# Notebook: a minibinder against a shrimp chitin-binding domain

Target, a chitin-binding type-2 domain-containing protein from Caridea: MARFLPGGFRIDSGFSCQGRLYGYYADVVNDCRAYHVCEPIVNENGELIEMAHFTFLCGQNTLFDQEHLACNHRGVAFPCSEAETIYDATNLQLRQEQEAREWEAQIEREQDSPFSL
Starting minibinder, 71 residues: MWYLPRDAYKDGKYLPPANPFIADDNILIAIVPLEKLPSKERIERLLKVFERLAREKGYNPDPNGRYLFKQ

In silico complex, binder last:
Amino acid sequence: MARFLPGGFRIDSGFSCQGRLYGYYADVVNDCRAYHVCEPIVNENGELIEMAHFTFLCGQNTLFDQEHLACNHRGVAFPCSEAETIYDATNLQLRQEQEAREWEAQIEREQDSPFSL
Amino acid sequence: MWYLPRDAYKDGKYLPPANPFIADDNILIAIVPLEKLPSKERIERLLKVFERLAREKGYNPDPNGRYLFKQ
């Protein structure tokens, strides 16, 4: 049986990080008043230690906006009822942006070489 | 059920409200679904990830160990 917290929030929303990739996921069951982060934690050899699951609450009068991966006011936020349909696309973009930043950092280190053209 | 960063602090530095869900909207708290007492090493690992996520979302630490969105 699901347990409710003050304000009608359900601790056990049924969301699971099992089978998911690193990303941010609106908690649709709680009307996007919360969001989940699934974070794979790996050791120095790249082996998975744990799939960490964090639940965060959005502030008063805000909802998690799955399009922008941030809490936003109700009038601006991406519709909560549609959030699940863009989980994969928005989190793929998030991971690609991380990879691009890492690539740019590598290029900058190489451009600091004394033999740069 | 664990709440970060509160439950990672053992020195009494953090002074949480009586009910974490009535806390100031600008204070970041993560709920972690732990069924057992985690080891010290696991707590430290999860706290490091929480702190990175908090900073990415624009939350900054204060002297009491809370993560605040604005001042």

## The site

The binder faced a target strand running from A52 to L57, whose F54 and F56 offered aromatic surface. Beside it lay nonpolar V37 and I41 and acidic E39 and E50; the target's M1 to L5, I11, G59 and Q60 formed the rim. The binder covered this with strand 2 (L28 to P33), helix 1 (R42 to K57) and a loop around F21 to D25. Everything reported here, structures and outcomes alike, was computed by a prediction model rather than measured, and real binding may differ.

Each trial was made on the incumbent, the best design so far.

## Strand 2, strand 1 and the loop

Trial 1 was I29V/K70L. Binding outlook: likely strongly negative, so the incumbent stayed. I29, in strand 2, had only grazed the target's T55, F56 and L57, and K70, in strand 4, had no steady contact. The model gave no trustworthy placement for the variant, and the old contacts don't explain so large a loss.

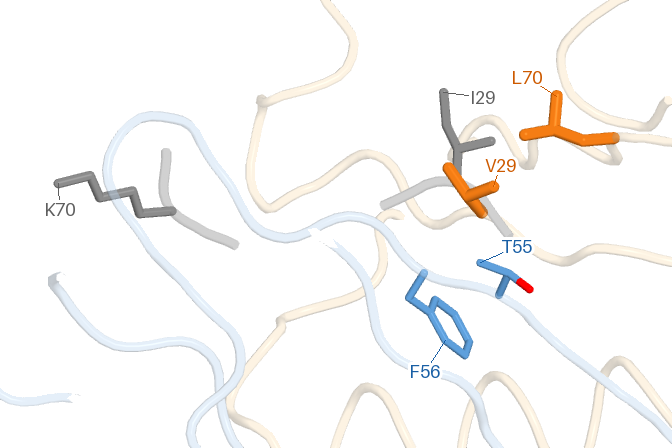
Close-up of I29V and K70L, laid onto the earlier design's pose, with the old side chains gray, the new ones orange and the target's T55 and F56 blue. Throughout, dashed lines are the polar contacts of just the one model drawn; a bond that most other predictions lack is treated as absent in the text.

Trial 2 was R6F/D24G. As a variant of the incumbent, it was predicted to be a much weaker binder, and it was dropped. Neither R6, in strand 1, nor D24, in the loop, had held the target steadily. No reliable bound arrangement emerged, and nothing in the earlier contacts says why.

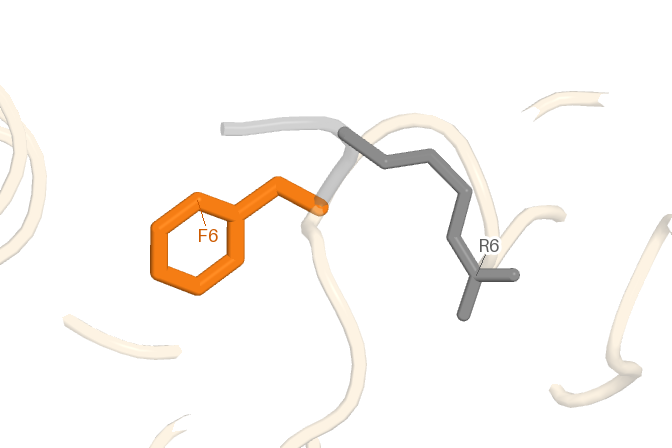
Close-up of R6F, laid onto the earlier design's pose, with no target residue close enough to be drawn.

Trial 3 was D25T/F50W. Predicted affinity for the target decreased sharply against the incumbent, which was kept. The loop's D25 had packed against the target's G59, its side chain hydrogen-bonding to the backbone of Q60; F50, in helix 1, had packed against F56. Threonine is shorter and uncharged, so it may have lost the Q60 bond, but without a dependable pose this stayed a guess.

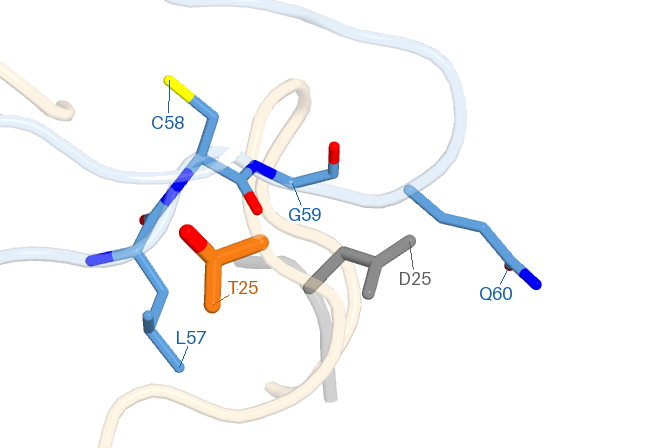
Close-up of D25T, laid onto the earlier design's pose, with the target's L57, C58, G59 and Q60.

Trial 4 was F21K/L28F. Should it be adopted, the target would be expected to be held far more weakly; the incumbent stood. F21 had packed against the target's L5 and L57 from the loop, and L28 against F56 from strand 2. Lysine probably suited that nonpolar contact poorly, though the variant's pose was too uncertain to read and the two mutations weren't separated.

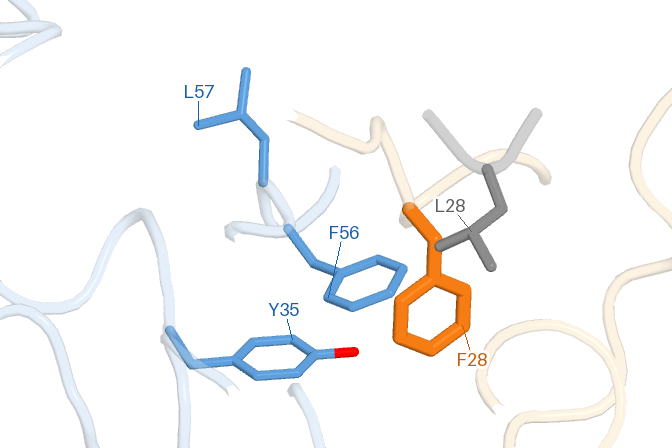
Close-up of L28F with the target's Y35, F56 and L57.

## The helix end and the middle of strand 2

Trial 5 was P5I/K57M. Regarding the target, the variant was predicted to be a better binder than the incumbent, and it took that place. At the end of helix 1, K57 had touched only the target's Y24; M57 packed against Y24, Y35 and F56. Nonpolar methionine likely suits this aromatic patch better than charged lysine. Residue 5, in strand 1, had no steady contact before or after, but its share in the gain is unknown. Elsewhere, Y3 gained I11, A23 gained L57, and the backbone of I29 hydrogen-bonded with that of L57, while L4 and A30 lost F54 and F21 lost L57.

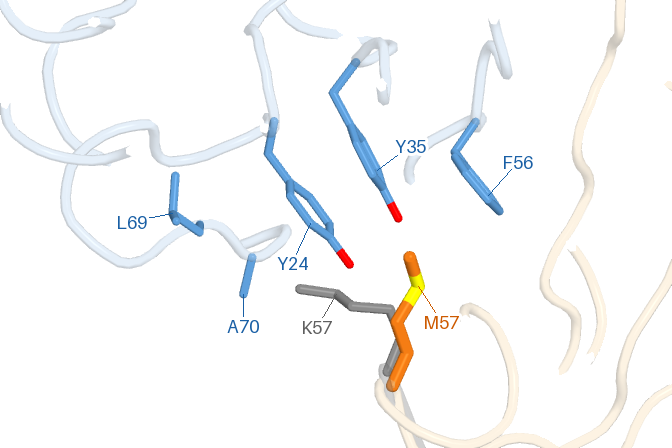
Close-up of K57M with the target's Y24, Y35, F56, L69 and A70.

Trial 6 was I31V/R45E. With it introduced, predicted affinity fell, and the incumbent remained. In strand 2, I31 had packed against the target's I11 and L57; the smaller V31 touched L5 instead, keeping the backbone hydrogen bond with T55. In helix 1, R45 had packed against I41 and I49 and formed a salt bridge with E50; E45 kept only I41. Placing an acid near the acidic E50 probably hurt.

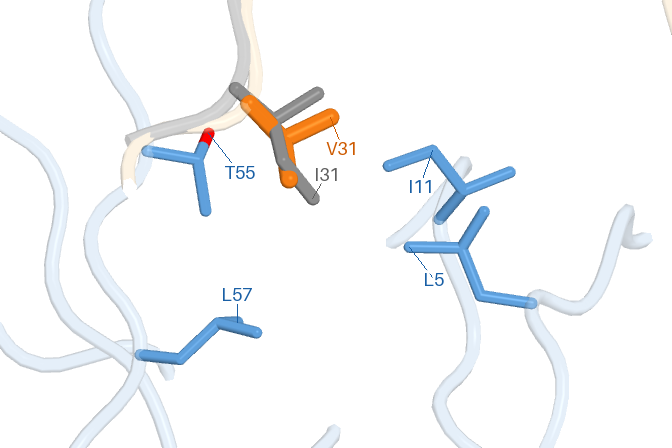
Close-up of I31V with the target's L5, I11, T55 and L57.

Trial 7 was A23V/V32Y. Binding outlook: likely strongly negative, with no change of incumbent. V23, in the loop, still packed against the target's L57. In strand 2, V32 had packed against F54; Y32 added A52, H53 and a hydrogen bond to E50. The contacts grew while the prediction worsened, so they don't account for the result.

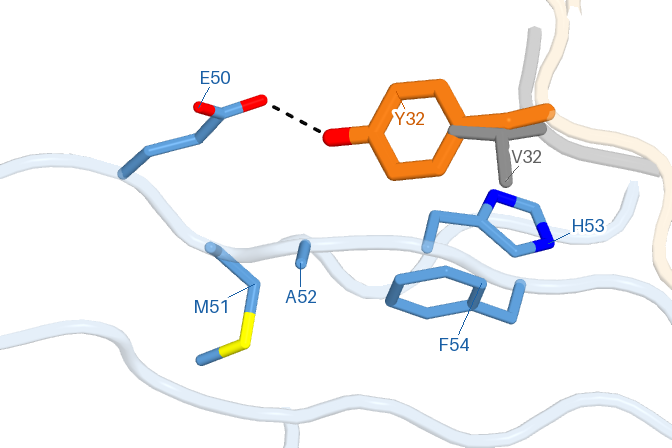
Close-up of V32Y with the target's E50, M51, A52, H53 and F54.

Trial 8 was A30D/I31E. As a variant of the incumbent, it was expected to be a much weaker binder, and it was set aside. In strand 2, A30 had packed against the target's F56, and I31 against I11 and L57 while sharing a backbone hydrogen bond with T55. Two acids probably fit poorly among these nonpolar side chains. The model found no placement it could stand behind.

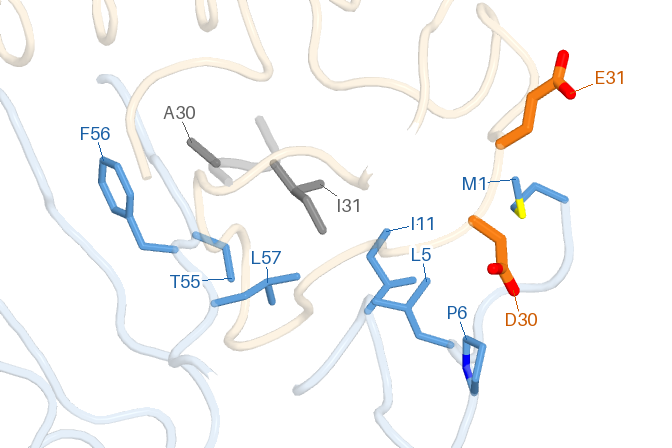
Close-up of I31E and A30D, laid onto the earlier design's pose, with the target's M1, L5, P6, I11, T55, F56 and L57.

## The strand edge and the charged face of the helix

Trial 9 was D7L/I29V. Predicted affinity for the target increased over the incumbent, and the variant replaced it. V29 kept both the packing and the backbone hydrogen bond that I29 had made with the target's L57. Residue 7, in strand 1, had no steady contact either way. The contacts show no reason for the gain.

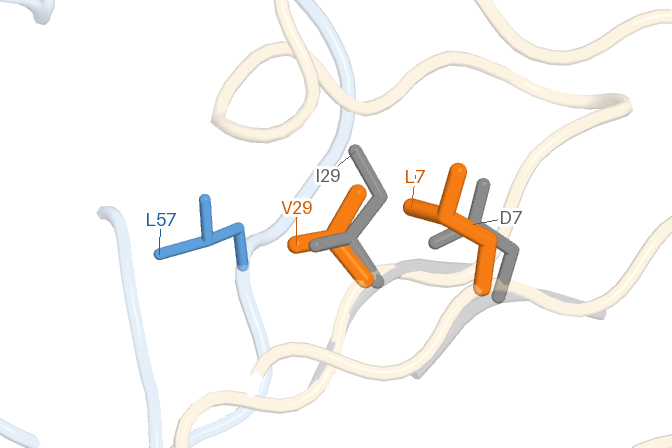
Close-up of I29V and D7L with the target's L57.

Trial 10 was R45D/Q71L. Should it be adopted, the target would be expected to be held more weakly, so the incumbent held its place. D45 lost all that R45 had: packing against the target's I41 and I49 and the salt bridge with E50. At the chain's end, L71 lost Q71's packing against M1 and its side-chain hydrogen bond to that residue's backbone. An acid cannot pair with E50 as arginine did, which probably contributed.

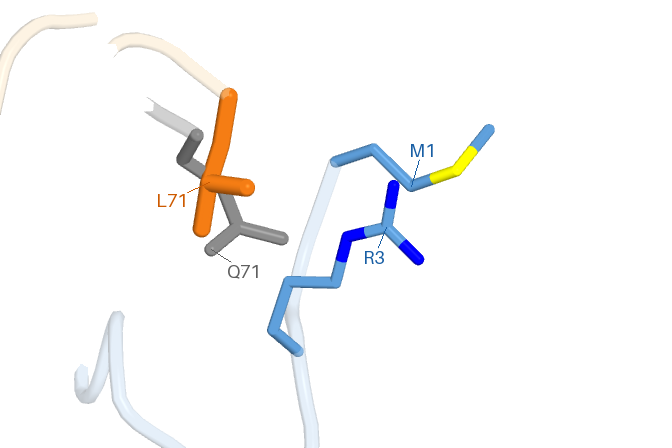
Close-up of Q71L with the target's M1 and R3.

Trial 11 was D24Q/V29W. Regarding the target, the variant was predicted to be a worse binder than the incumbent, which stayed. W29 kept V29's packing and backbone hydrogen bond with the target's L57, and Q24, like D24, only brushed G59. D25 gained a hydrogen bond to the backbone of Q60, while F21 lost L5. Tryptophan's bulk may have disturbed the fit, but the contacts don't settle it.

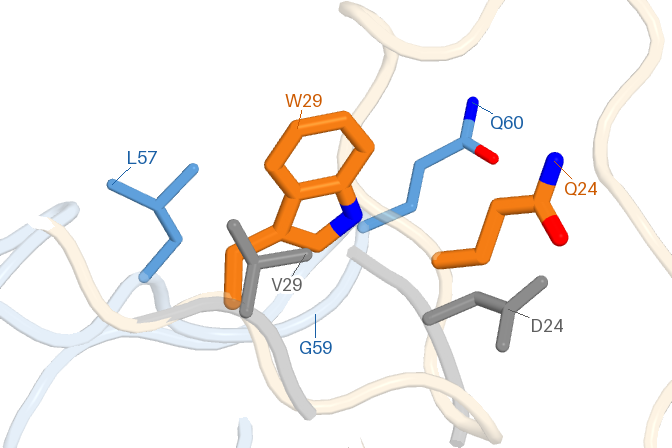
Close-up of V29W and D24Q with the target's L57, G59 and Q60.

Trial 12 was R42W/F50I. With it introduced, predicted affinity fell sharply, and the incumbent was retained. Both residues lie in helix 1: R42 had formed a salt bridge with the target's E50, and F50 had packed against F54 and F56. Uncharged tryptophan cannot replace that salt bridge, a likely part of the loss. The variant's own contacts could not be read with any trust.

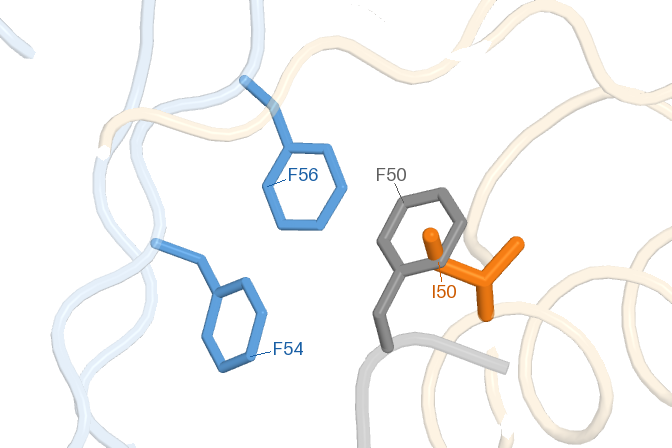
Close-up of F50I, laid onto the earlier design's pose, with the target's F54 and F56.

Trial 13 was R45H/L46K. Binding outlook: likely negative, and the incumbent stayed. In helix 1, H45 kept R45's packing against the target's I41 but lost I49 and the salt bridge with E50. K46 formed its own salt bridge with E50, where L46 had made only slight contacts. F21 gained F4 and F69 gained I11. Moving the charge next door apparently did not compensate, though the contacts leave the cause open.

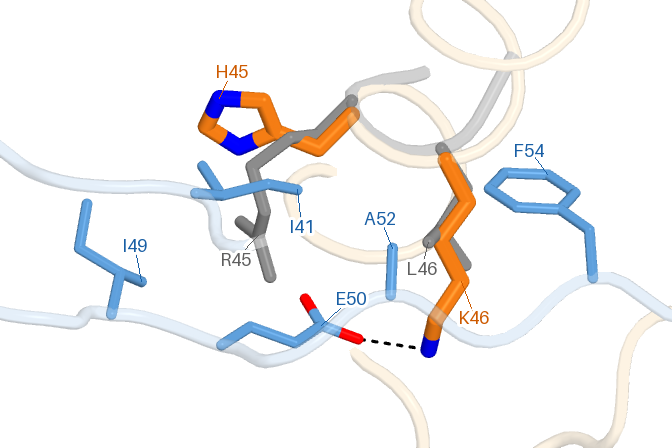
Close-up of R45H and L46K with the target's I41, I49, E50, A52 and F54.

## Strand 1, the helix and the rim

Trial 14 was Y3F/E56D. As a variant of the incumbent, it was predicted to be a weaker binder, and it was not kept. In strand 1, F3 lost Y3's packing against the target's I11. In helix 1, D56 made only faint contacts with Y22 and Y24, much as E56 had with Y24. L46 gained F54, but V29 lost its packing against L57 and R45 lost I49. The lost packing may explain the drop; neither mutation was isolated.

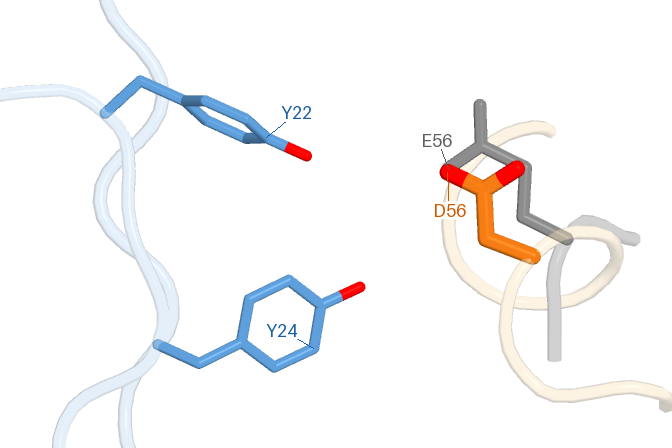
Close-up of E56D with the target's Y22 and Y24.

Trial 15 was I31V/R52N. Predicted affinity for the target decreased relative to the incumbent, which stood. V31 kept I31's packing against the target's I11 and its backbone hydrogen bond with T55, but lost L57. In helix 1, R52 had formed a salt bridge with E39; N52, being uncharged, could not, a probable cost. M57 also lost Y35.

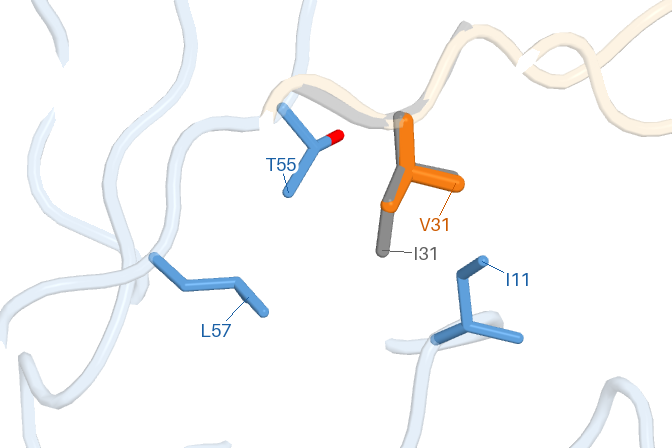
Close-up of I31V with the target's I11, T55 and L57.

Trial 16 was Y3L/F50M. Should it be adopted, the target would be expected to be held more weakly, so it went no further. L3 lost Y3's packing against the target's I11, although neighboring W2 picked it up. M50 kept F54 but lost F56, and R45 lost I49. Losing an aromatic ring beside F56 may have mattered, with Y3L an equally possible cause.

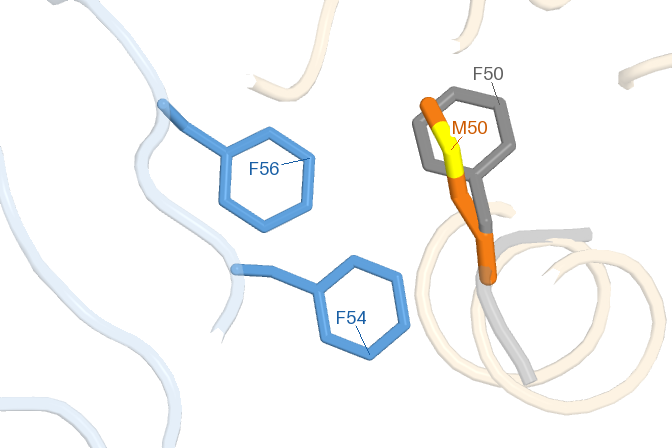
Close-up of F50M with the target's F54 and F56.

Trial 17 was R6F/F21Y. Regarding the target, the variant was predicted to be a better binder than the incumbent, and it took over. F6, in strand 1, packed against the target's F54, where R6 had no steady contact. In the loop, Y21 exchanged F21's packing against L5 for R3 and F4. I5, Y67 and F69 also gained F4, while M57 lost Y24. The added aromatic contact around F4 and F54 plausibly helped, but the credit is shared.

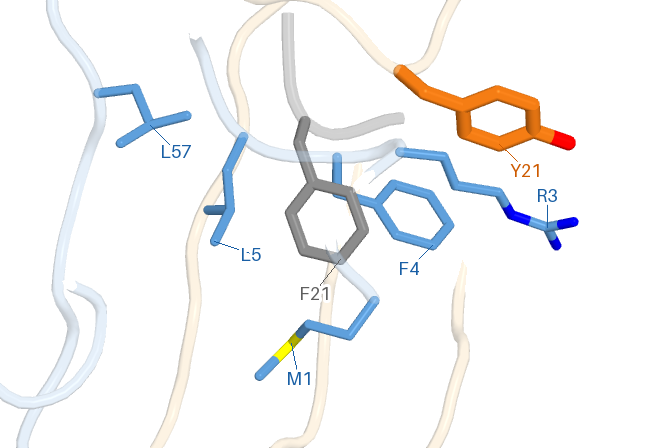
Close-up of F21Y with the target's M1, R3, F4, L5 and L57.

Trial 18 was L28F/A30L. With it introduced, predicted affinity fell sharply, and the incumbent stayed. In strand 2, F28 still packed against the target's F56, and L30 added F54 and T55 to A30's contact with F56. V29 gained F4, L46 gained F54 and F69 gained I11, but Y3 lost M1, F6 lost F54 and Y21 lost R3. The larger side chains may have displaced these neighbors.

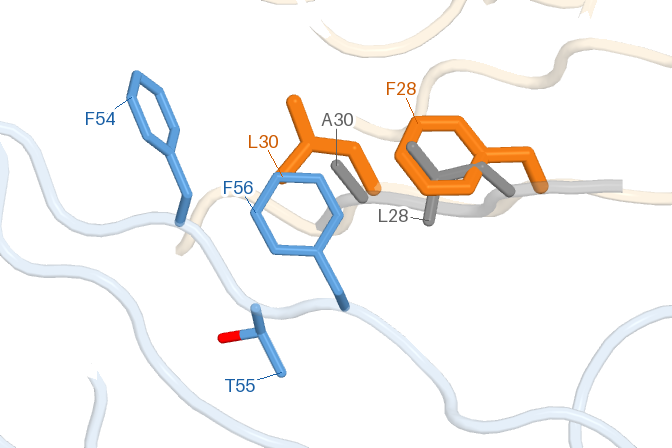
Close-up of A30L and L28F with the target's F54, T55 and F56.

## The finished interface

The best design was the variant from trial 17, carrying P5I, R6F, D7L, F21Y, I29V and K57M. It was predicted to bind far better than the start, with a confidently modelled interface.

Final design: MWYLIFLAYKDGKYLPPANPYIADDNILVAIVPLEKLPSKERIERLLKVFERLAREMGYNPDPNGRYLFKQ

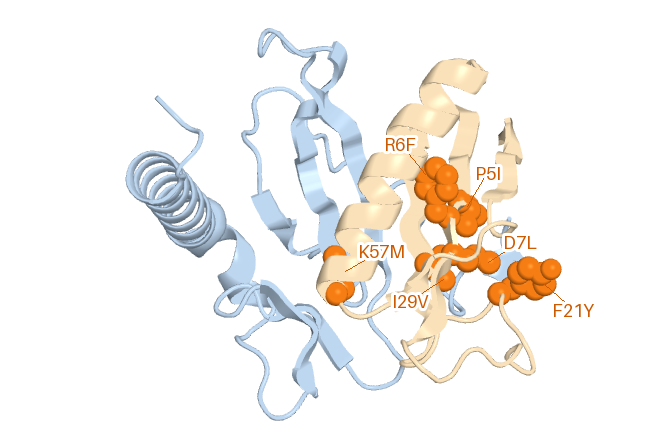
The whole final complex, target pale blue and binder pale orange, with the side chains that differ from the start as orange spheres.

## What this target wants from a binder

The predictions favor a nonpolar strand laid along the target's A52 to L57. L28, A30, I31 and V32 did best unchanged: larger side chains at 28, 30 and 32, and valine or glutamate at 31, appeared only in losing variants. Position 29 is less clear, since valine came with both a loss and a gain; tryptophan there lost.

Across the helix, they favor arginine at 42, 45 and 52, facing the target's acidic E50 and E39. Acids or histidine at 45 and uncharged side chains at 42 and 52 all came with losses. Phenylalanine at 50 suits F54 and F56; tryptophan, isoleucine and methionine did not improve on it. Methionine at 57 appears to suit the patch of Y24, Y35 and F56 better than lysine.

At the rim, an aromatic residue at 21 is favored over lysine, and tyrosine at 3 over phenylalanine or leucine. Phenylalanine at 6 lost in one setting and won in another, so its value seems to depend on its surroundings. Every trial paired two mutations, so all these preferences are tentative. Extra contacts alone are a poor guide: bulkier side chains in strand 2 sometimes gained them and still fared much worse.